Q: What does the starting design look like, and how does it sit on its target?

The target is YhcF, a bacterial DNA-binding transcriptional regulator of the GntR family: MILELTNDTPIYAQIAQAIEDNILKGIFKEEGVIPSTTEISVKFKINPATVAKGFNLLVDEGVIYKKRGVGMFVSTGSKNLLMEKRKDSFYKKYIVSLIEEAKRLDISTVDIINMIKKED

The starting design is a 66-residue minibinder: SEIEELREEYEDIMEDFREEFRAVERKIASASSEEEREEDERYRALMTEAFRAFEAEYEEELAEAQ

A: Every structure and effect described here comes from computation, with nothing measured. The binder lays two helices against the target. From the first, Ile13 rests on the target's Pro48, Ala49 and Ala52, and Phe17 on Thr38 and Pro48. Glu15 and Asp16 form salt bridges with the target's Arg68 and Lys66, while Glu20 hydrogen bonds to Ser36 and Thr38.

From the second helix, Tyr43 and Leu46 lean on the target's Val42, Met47 meets Thr38, Phe54 covers Pro48 and Ala49, and Glu57 hydrogen bonds to Asn47. Each variant is compared with its parent, the best design up to that point.

Q: What happens with the binder replacements D16E, F17L and Y43F together?

A: Predicted affinity is far lower. In the parent, these positions reach the target's Lys66, Thr38 with Pro48, and Val42, respectively. The variant cannot be placed reliably, so its contacts are unknown, and this result alone cannot single out a cause.

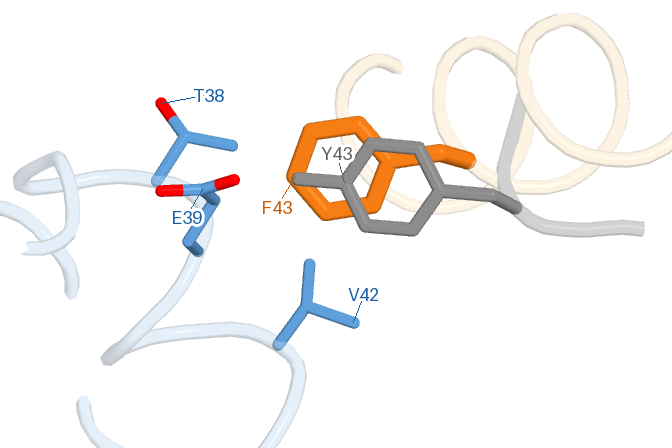
Y43F is shown near the target's Thr38, Glu39 and Val42, with the old side chain gray, the new one orange and target residues blue. In every panel, a dashed line is a polar contact in that particular model; the text goes by what most predictions agree on, which may be fewer bonds.

Q: What about F54I, in the second helix?

A: It is expected to hurt badly. Phe54 spreads its ring over the target's Pro48 and Ala49, whereas the isoleucine variant finds no dependable position. A shorter, branched side chain probably cannot reproduce the broad contact between an aromatic face and proline.

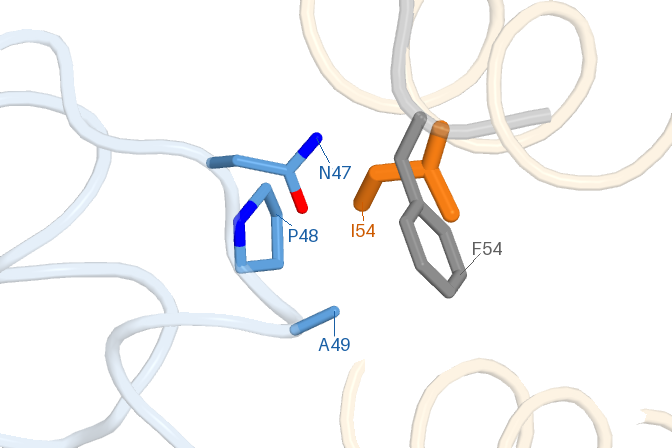
F54I is shown by the target's Asn47, Pro48 and Ala49, with the variant laid onto the parent's pose.

Q: How does E9L fare?

A: It is predicted to be tolerated, with no real change. Glu9, in the first helix, only grazes the target's Ala49, and leucine similarly brushes Ala52 and Asn56. There seems to be too little contact for a hydrophobic side chain to pay off, so the parent stays.

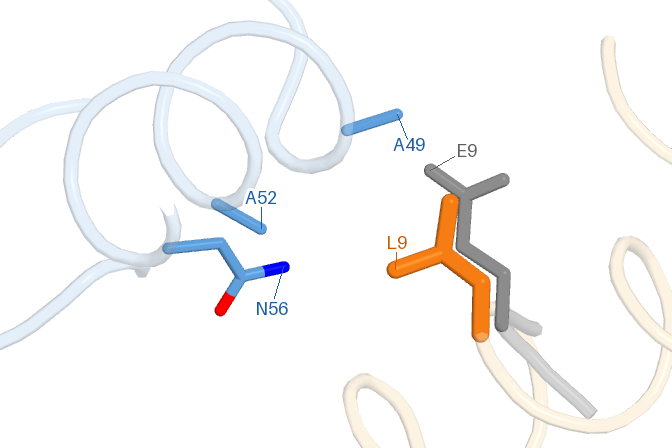
E9L is shown with the target's Ala49, Ala52 and Asn56.

Q: And E20G?

A: Predicted affinity is lower. Glu20 hydrogen bonds to the target's Ser36 and Thr38 and also lies against Thr38. Glycine has no side chain for either job and tends to loosen helices. Both effects could matter, though the variant's placement is too uncertain to tell.

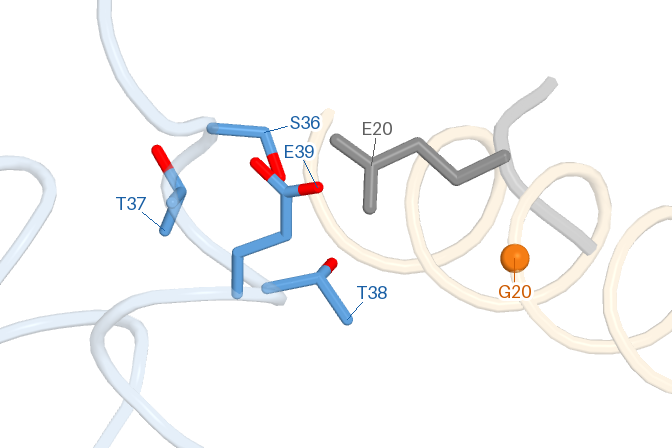
E20G is shown beside the target's Ser36, Thr37, Thr38 and Glu39.

Q: What does E9N do?

A: Predicted affinity is essentially unchanged. Asparagine skims the target's Ala49 just as glutamate does. With acidic, hydrophobic and neutral polar side chains all faring alike, position 9 appears to lie outside the working interface.

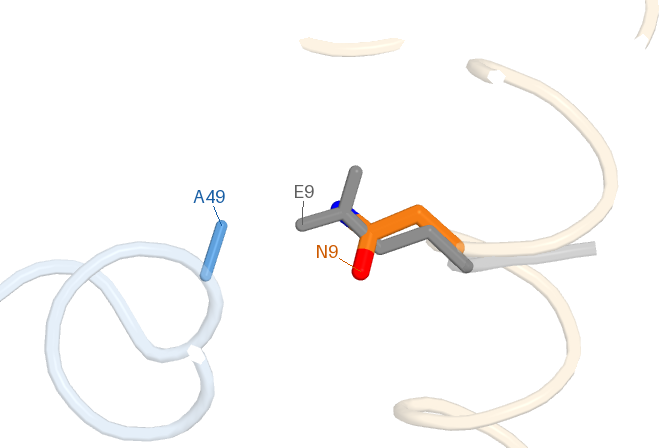
E9N is shown next to the target's Ala49.

Q: What comes of E57D?

A: This replacement is predicted to be tolerated, without a gain. Aspartate keeps the hydrogen bond that Glu57 makes to the target's Asn47. Either acid can apparently reach that amide, and the parent keeps its glutamate.

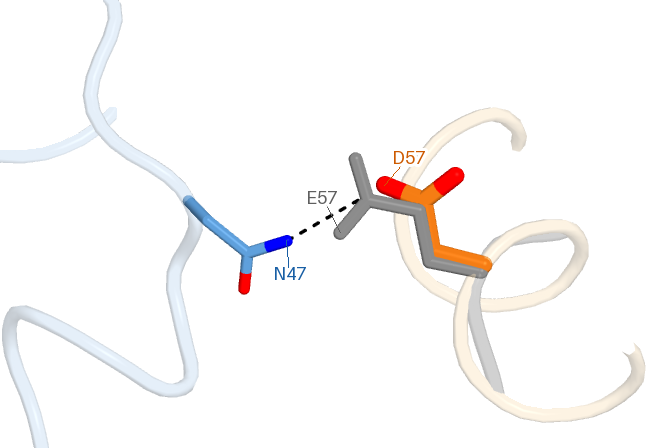
E57D is shown with the target's Asn47.

Q: And the same shortening in the first helix, E15D?

A: It is expected neither to help nor to hurt. The salt bridge to the target's Arg68 survives, perhaps because arginine is long and flexible enough to adjust. The binder's Glu20 also ends up near the target's Glu39, a pairing of like charges with no evident net cost.

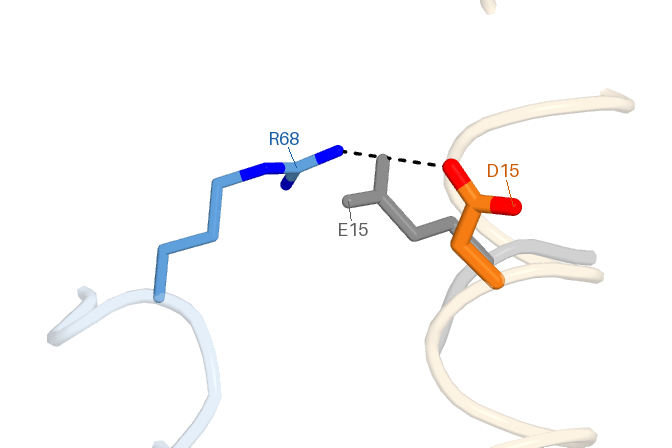
E15D is shown with the target's Arg68.

Q: What does F17L do by itself?

A: It is predicted to be severely damaging. Phe17 lies against the target's Thr38 and Pro48, and with leucine no trustworthy arrangement of the complex emerges. The ring may fill that space or brace the binder's helices in a way leucine cannot. This replacement could suffice to explain the earlier triple variant, though that does not clear the other two.

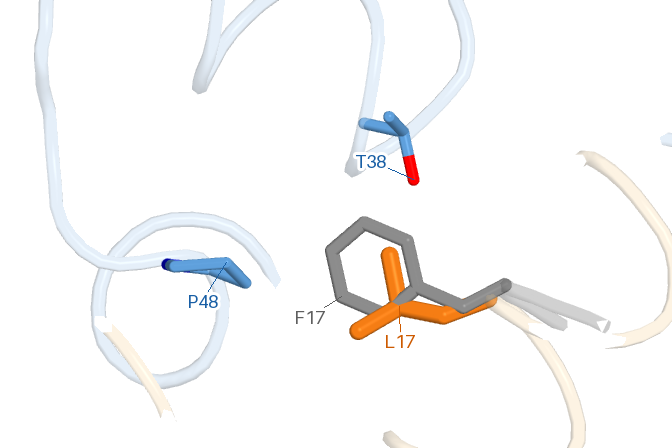
F17L is shown near the target's Thr38 and Pro48.

Q: Where does E19D lead?

A: Predicted affinity stays about level. Glu19 hardly reaches the target's Gly69, while aspartate settles against it. Meanwhile the binder's Glu20 loses its hydrogen bond to Thr38 and comes close to Glu39. These changes may cancel or may each be minor, and the starting design remains the parent.

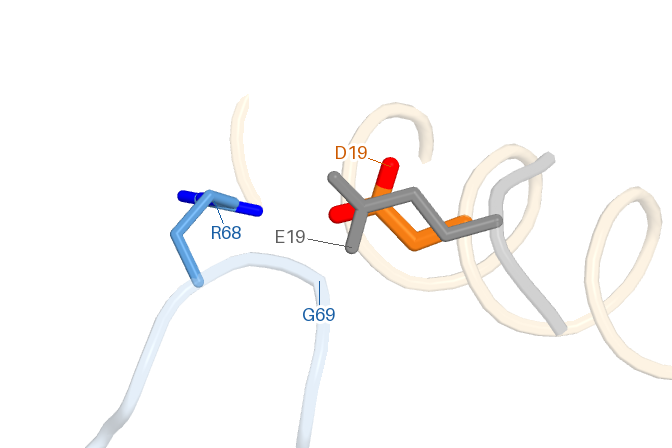
E19D is shown beside the target's Arg68 and Gly69.

Q: What is the effect of F54Y?

A: It is expected to help, and this variant becomes the parent. Tyrosine covers the target's Pro48 and Ala49 as phenylalanine does, preserving the flat ring that isoleucine lacks. No hydrogen bond to the target appears for the added hydroxyl, so the contacts do not explain the gain.

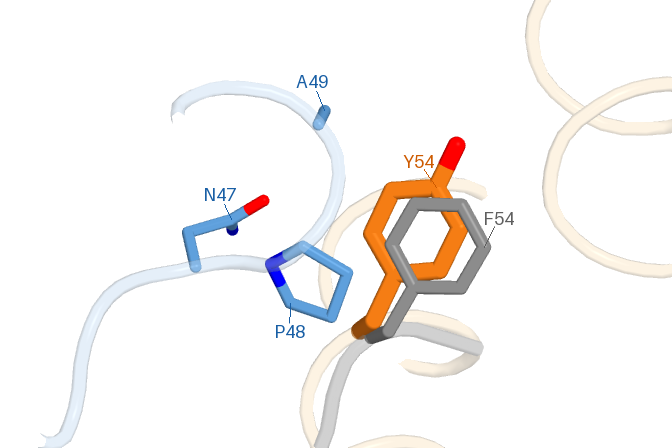
F54Y is shown with the target's Asn47, Pro48 and Ala49.

Q: How does E57D behave with Tyr54 in place?

A: Once again it is predicted to be tolerated and no more. Both acids hydrogen bond to the target's Asn47, so the tyrosine about a helical turn away seems to create no preference for length. Glu57 stays.

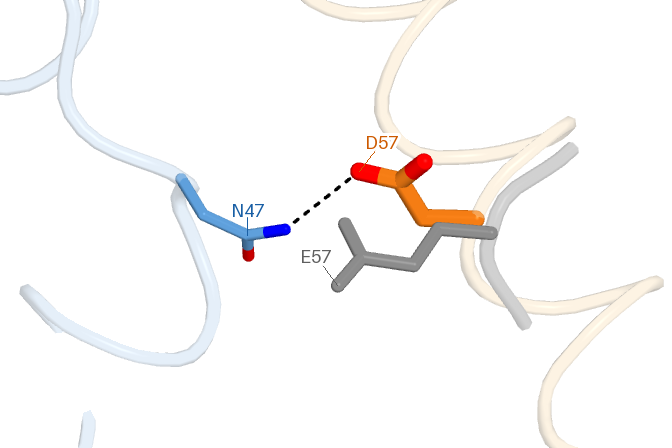
E57D is shown with the target's Asn47.

Q: What about A50V?

A: Predicted affinity is much higher. Ala50, in the second helix, makes no consistent contact with the target, whereas valine nestles against Ser41 and Pro48. Its extra methyl groups plausibly fill a gap that alanine leaves open.

Other binder residues adjust as well: Met47 moves from the target's Thr38 to Val42, Leu46 eases off Val42, and Glu20 lies against Thr38 without hydrogen bonding to it. Val50 is carried forward alongside Tyr54.

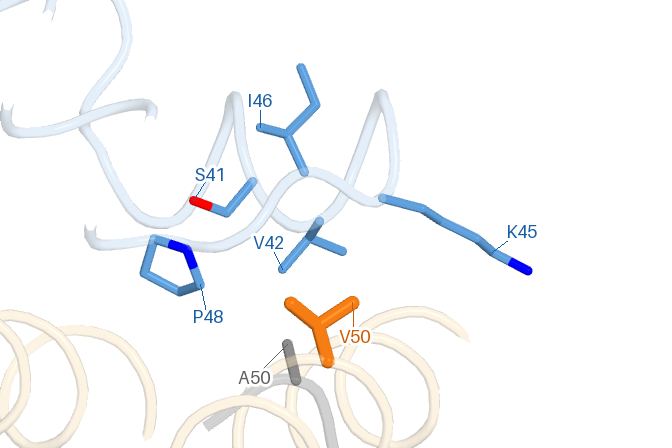
A50V is shown among the target's Ser41, Val42, Lys45, Ile46 and Pro48.

Q: What follows from combining E19Y, M47V and Y54W?

A: The combination is predicted to be highly damaging. Tyr19 has only a glancing contact with the target's Gly69, like the glutamate before it, and Val47 keeps methionine's contact with Val42. Trp54 holds on to Pro48 but loses Ala49.

The binder also shifts. Its Leu46 regains the target's Val42, but Ile13 leaves Ala52, Val50 leaves Ser41 and Phe51 leaves Thr38. The bulkier tryptophan might force this movement, but no variant isolates it. All three replacements are dropped.

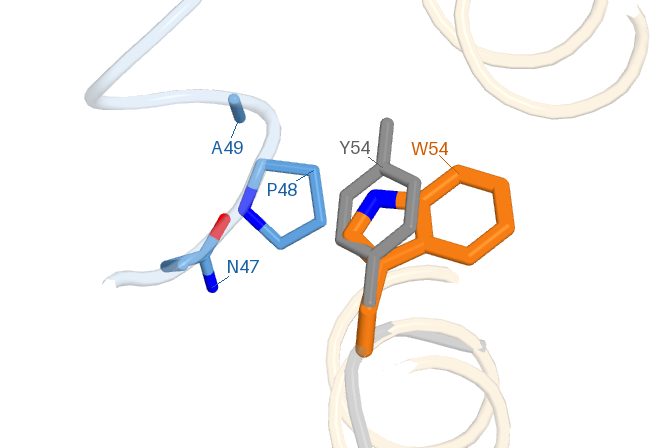
Y54W is shown with the target's Asn47, Pro48 and Ala49.

Q: And E15D, D16E and L46T as a group?

A: Together they are predicted to be advantageous, and all three enter the parent. Position 15 gives up its salt bridge to the target's Arg68 and has no stable contact left. Position 16 trades its salt bridge with Lys66 for hydrogen bonds to the backbone and side chain of Thr38. Thr46 sits against Val42 and Lys45, which leucine only brushes, and the binder's Val50 now reaches Lys45 too.

The longer acid may reach Thr38 more easily, and the compact threonine may allow a closer fit, but the credit cannot be divided. Those two salt bridges, at least, seem dispensable in this setting.

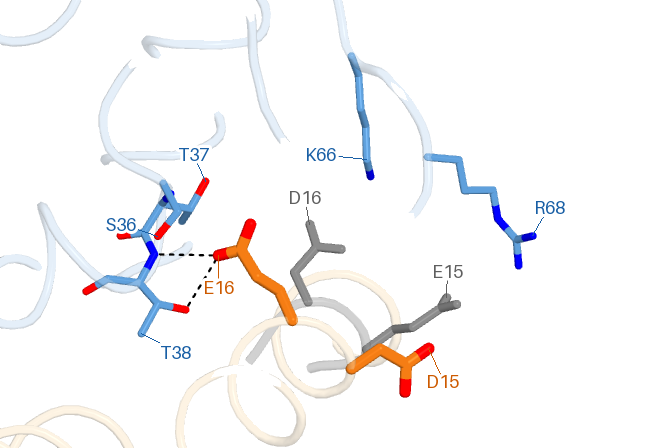
D16E and E15D are shown with the target's Ser36, Thr37, Thr38, Lys66 and Arg68.

Q: Glu20 lies near the target's acidic Glu39. What does E20L do?

A: It is expected to hurt a great deal. Leucine removes the like-charge pairing and still touches the target's Thr38, which the binder's Glu16 now also lies against, but the hydrogen bond to Ser36 is gone. Taken with the glycine result, this suggests that polar bonding here is worth more than relief from repulsion. Glu20 stays.

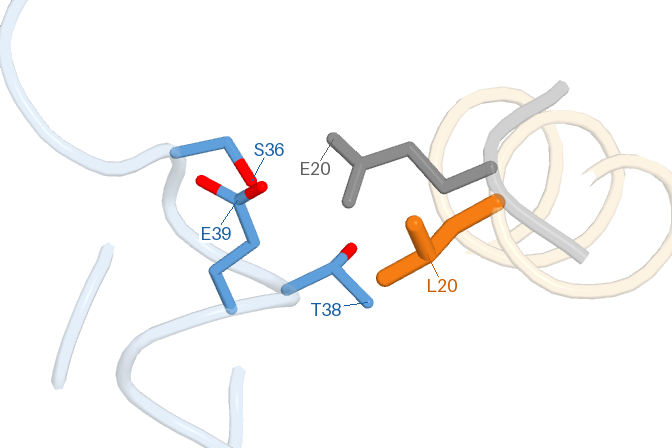
E20L is shown with the target's Ser36, Thr38 and Glu39.

Q: What about Y43F alone?

A: Predicted affinity is lower, so Tyr43 is retained. Both rings rest on the target's Val42, and the contacts therefore leave the loss unexplained. The hydroxyl may suit a partly exposed position or support the binder's own structure.

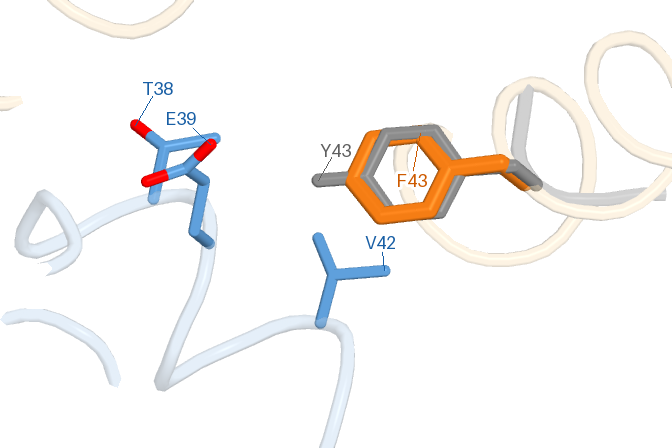
Y43F is shown near the target's Thr38, Glu39 and Val42.

Q: Which design comes out best overall?

A: The one carrying E15D, D16E, L46T, A50V and F54Y. Its predicted affinity is far higher than that of the starting design, and its interface is modelled with confidence.

Its sequence is: SEIEELREEYEDIMDEFREEFRAVERKIASASSEEEREEDERYRATMTEVFRAYEAEYEEELAEAQ

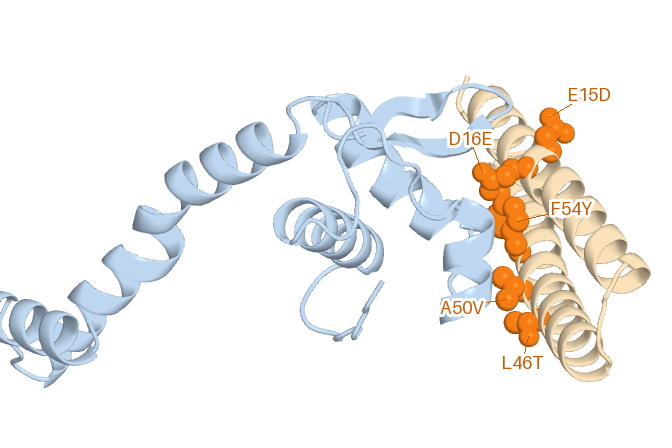
The final complex is shown with the target pale blue, the binder pale orange and the side chains that differ from the start as orange spheres.

Q: What, then, does this target want from a binder?

A: The predictions favor close, largely nonpolar coverage of the target's Pro48 and its surroundings. The binder's Ile13 and Tyr54 cover Pro48 and Ala49, Phe51 spans Thr38 and Pro48, and Val50 fits among Ser41, Lys45 and Pro48. Valine in place of alanine at 50 is the largest predicted gain, and tyrosine does best among the residues tried at 54. Over the target's Val42 lie the binder's Tyr43, Thr46 and Met47, with tyrosine preferred to phenylalanine at 43.

Around that patch, the predictions favor acidic side chains with polar partners on the target: Glu16 with Thr38, Glu20 with Ser36, Glu49 in a salt bridge with Lys45, and either acid at 57 with Asn47. Positions 9, 15 and 19 accept the single replacements tried with little effect.

The changes to avoid are isoleucine at 54, glycine or leucine at 20, and leucine at 17, although Phe17 is not among the final design's main contacts. Tryptophan at 54 is suspect, but appears only alongside other replacements.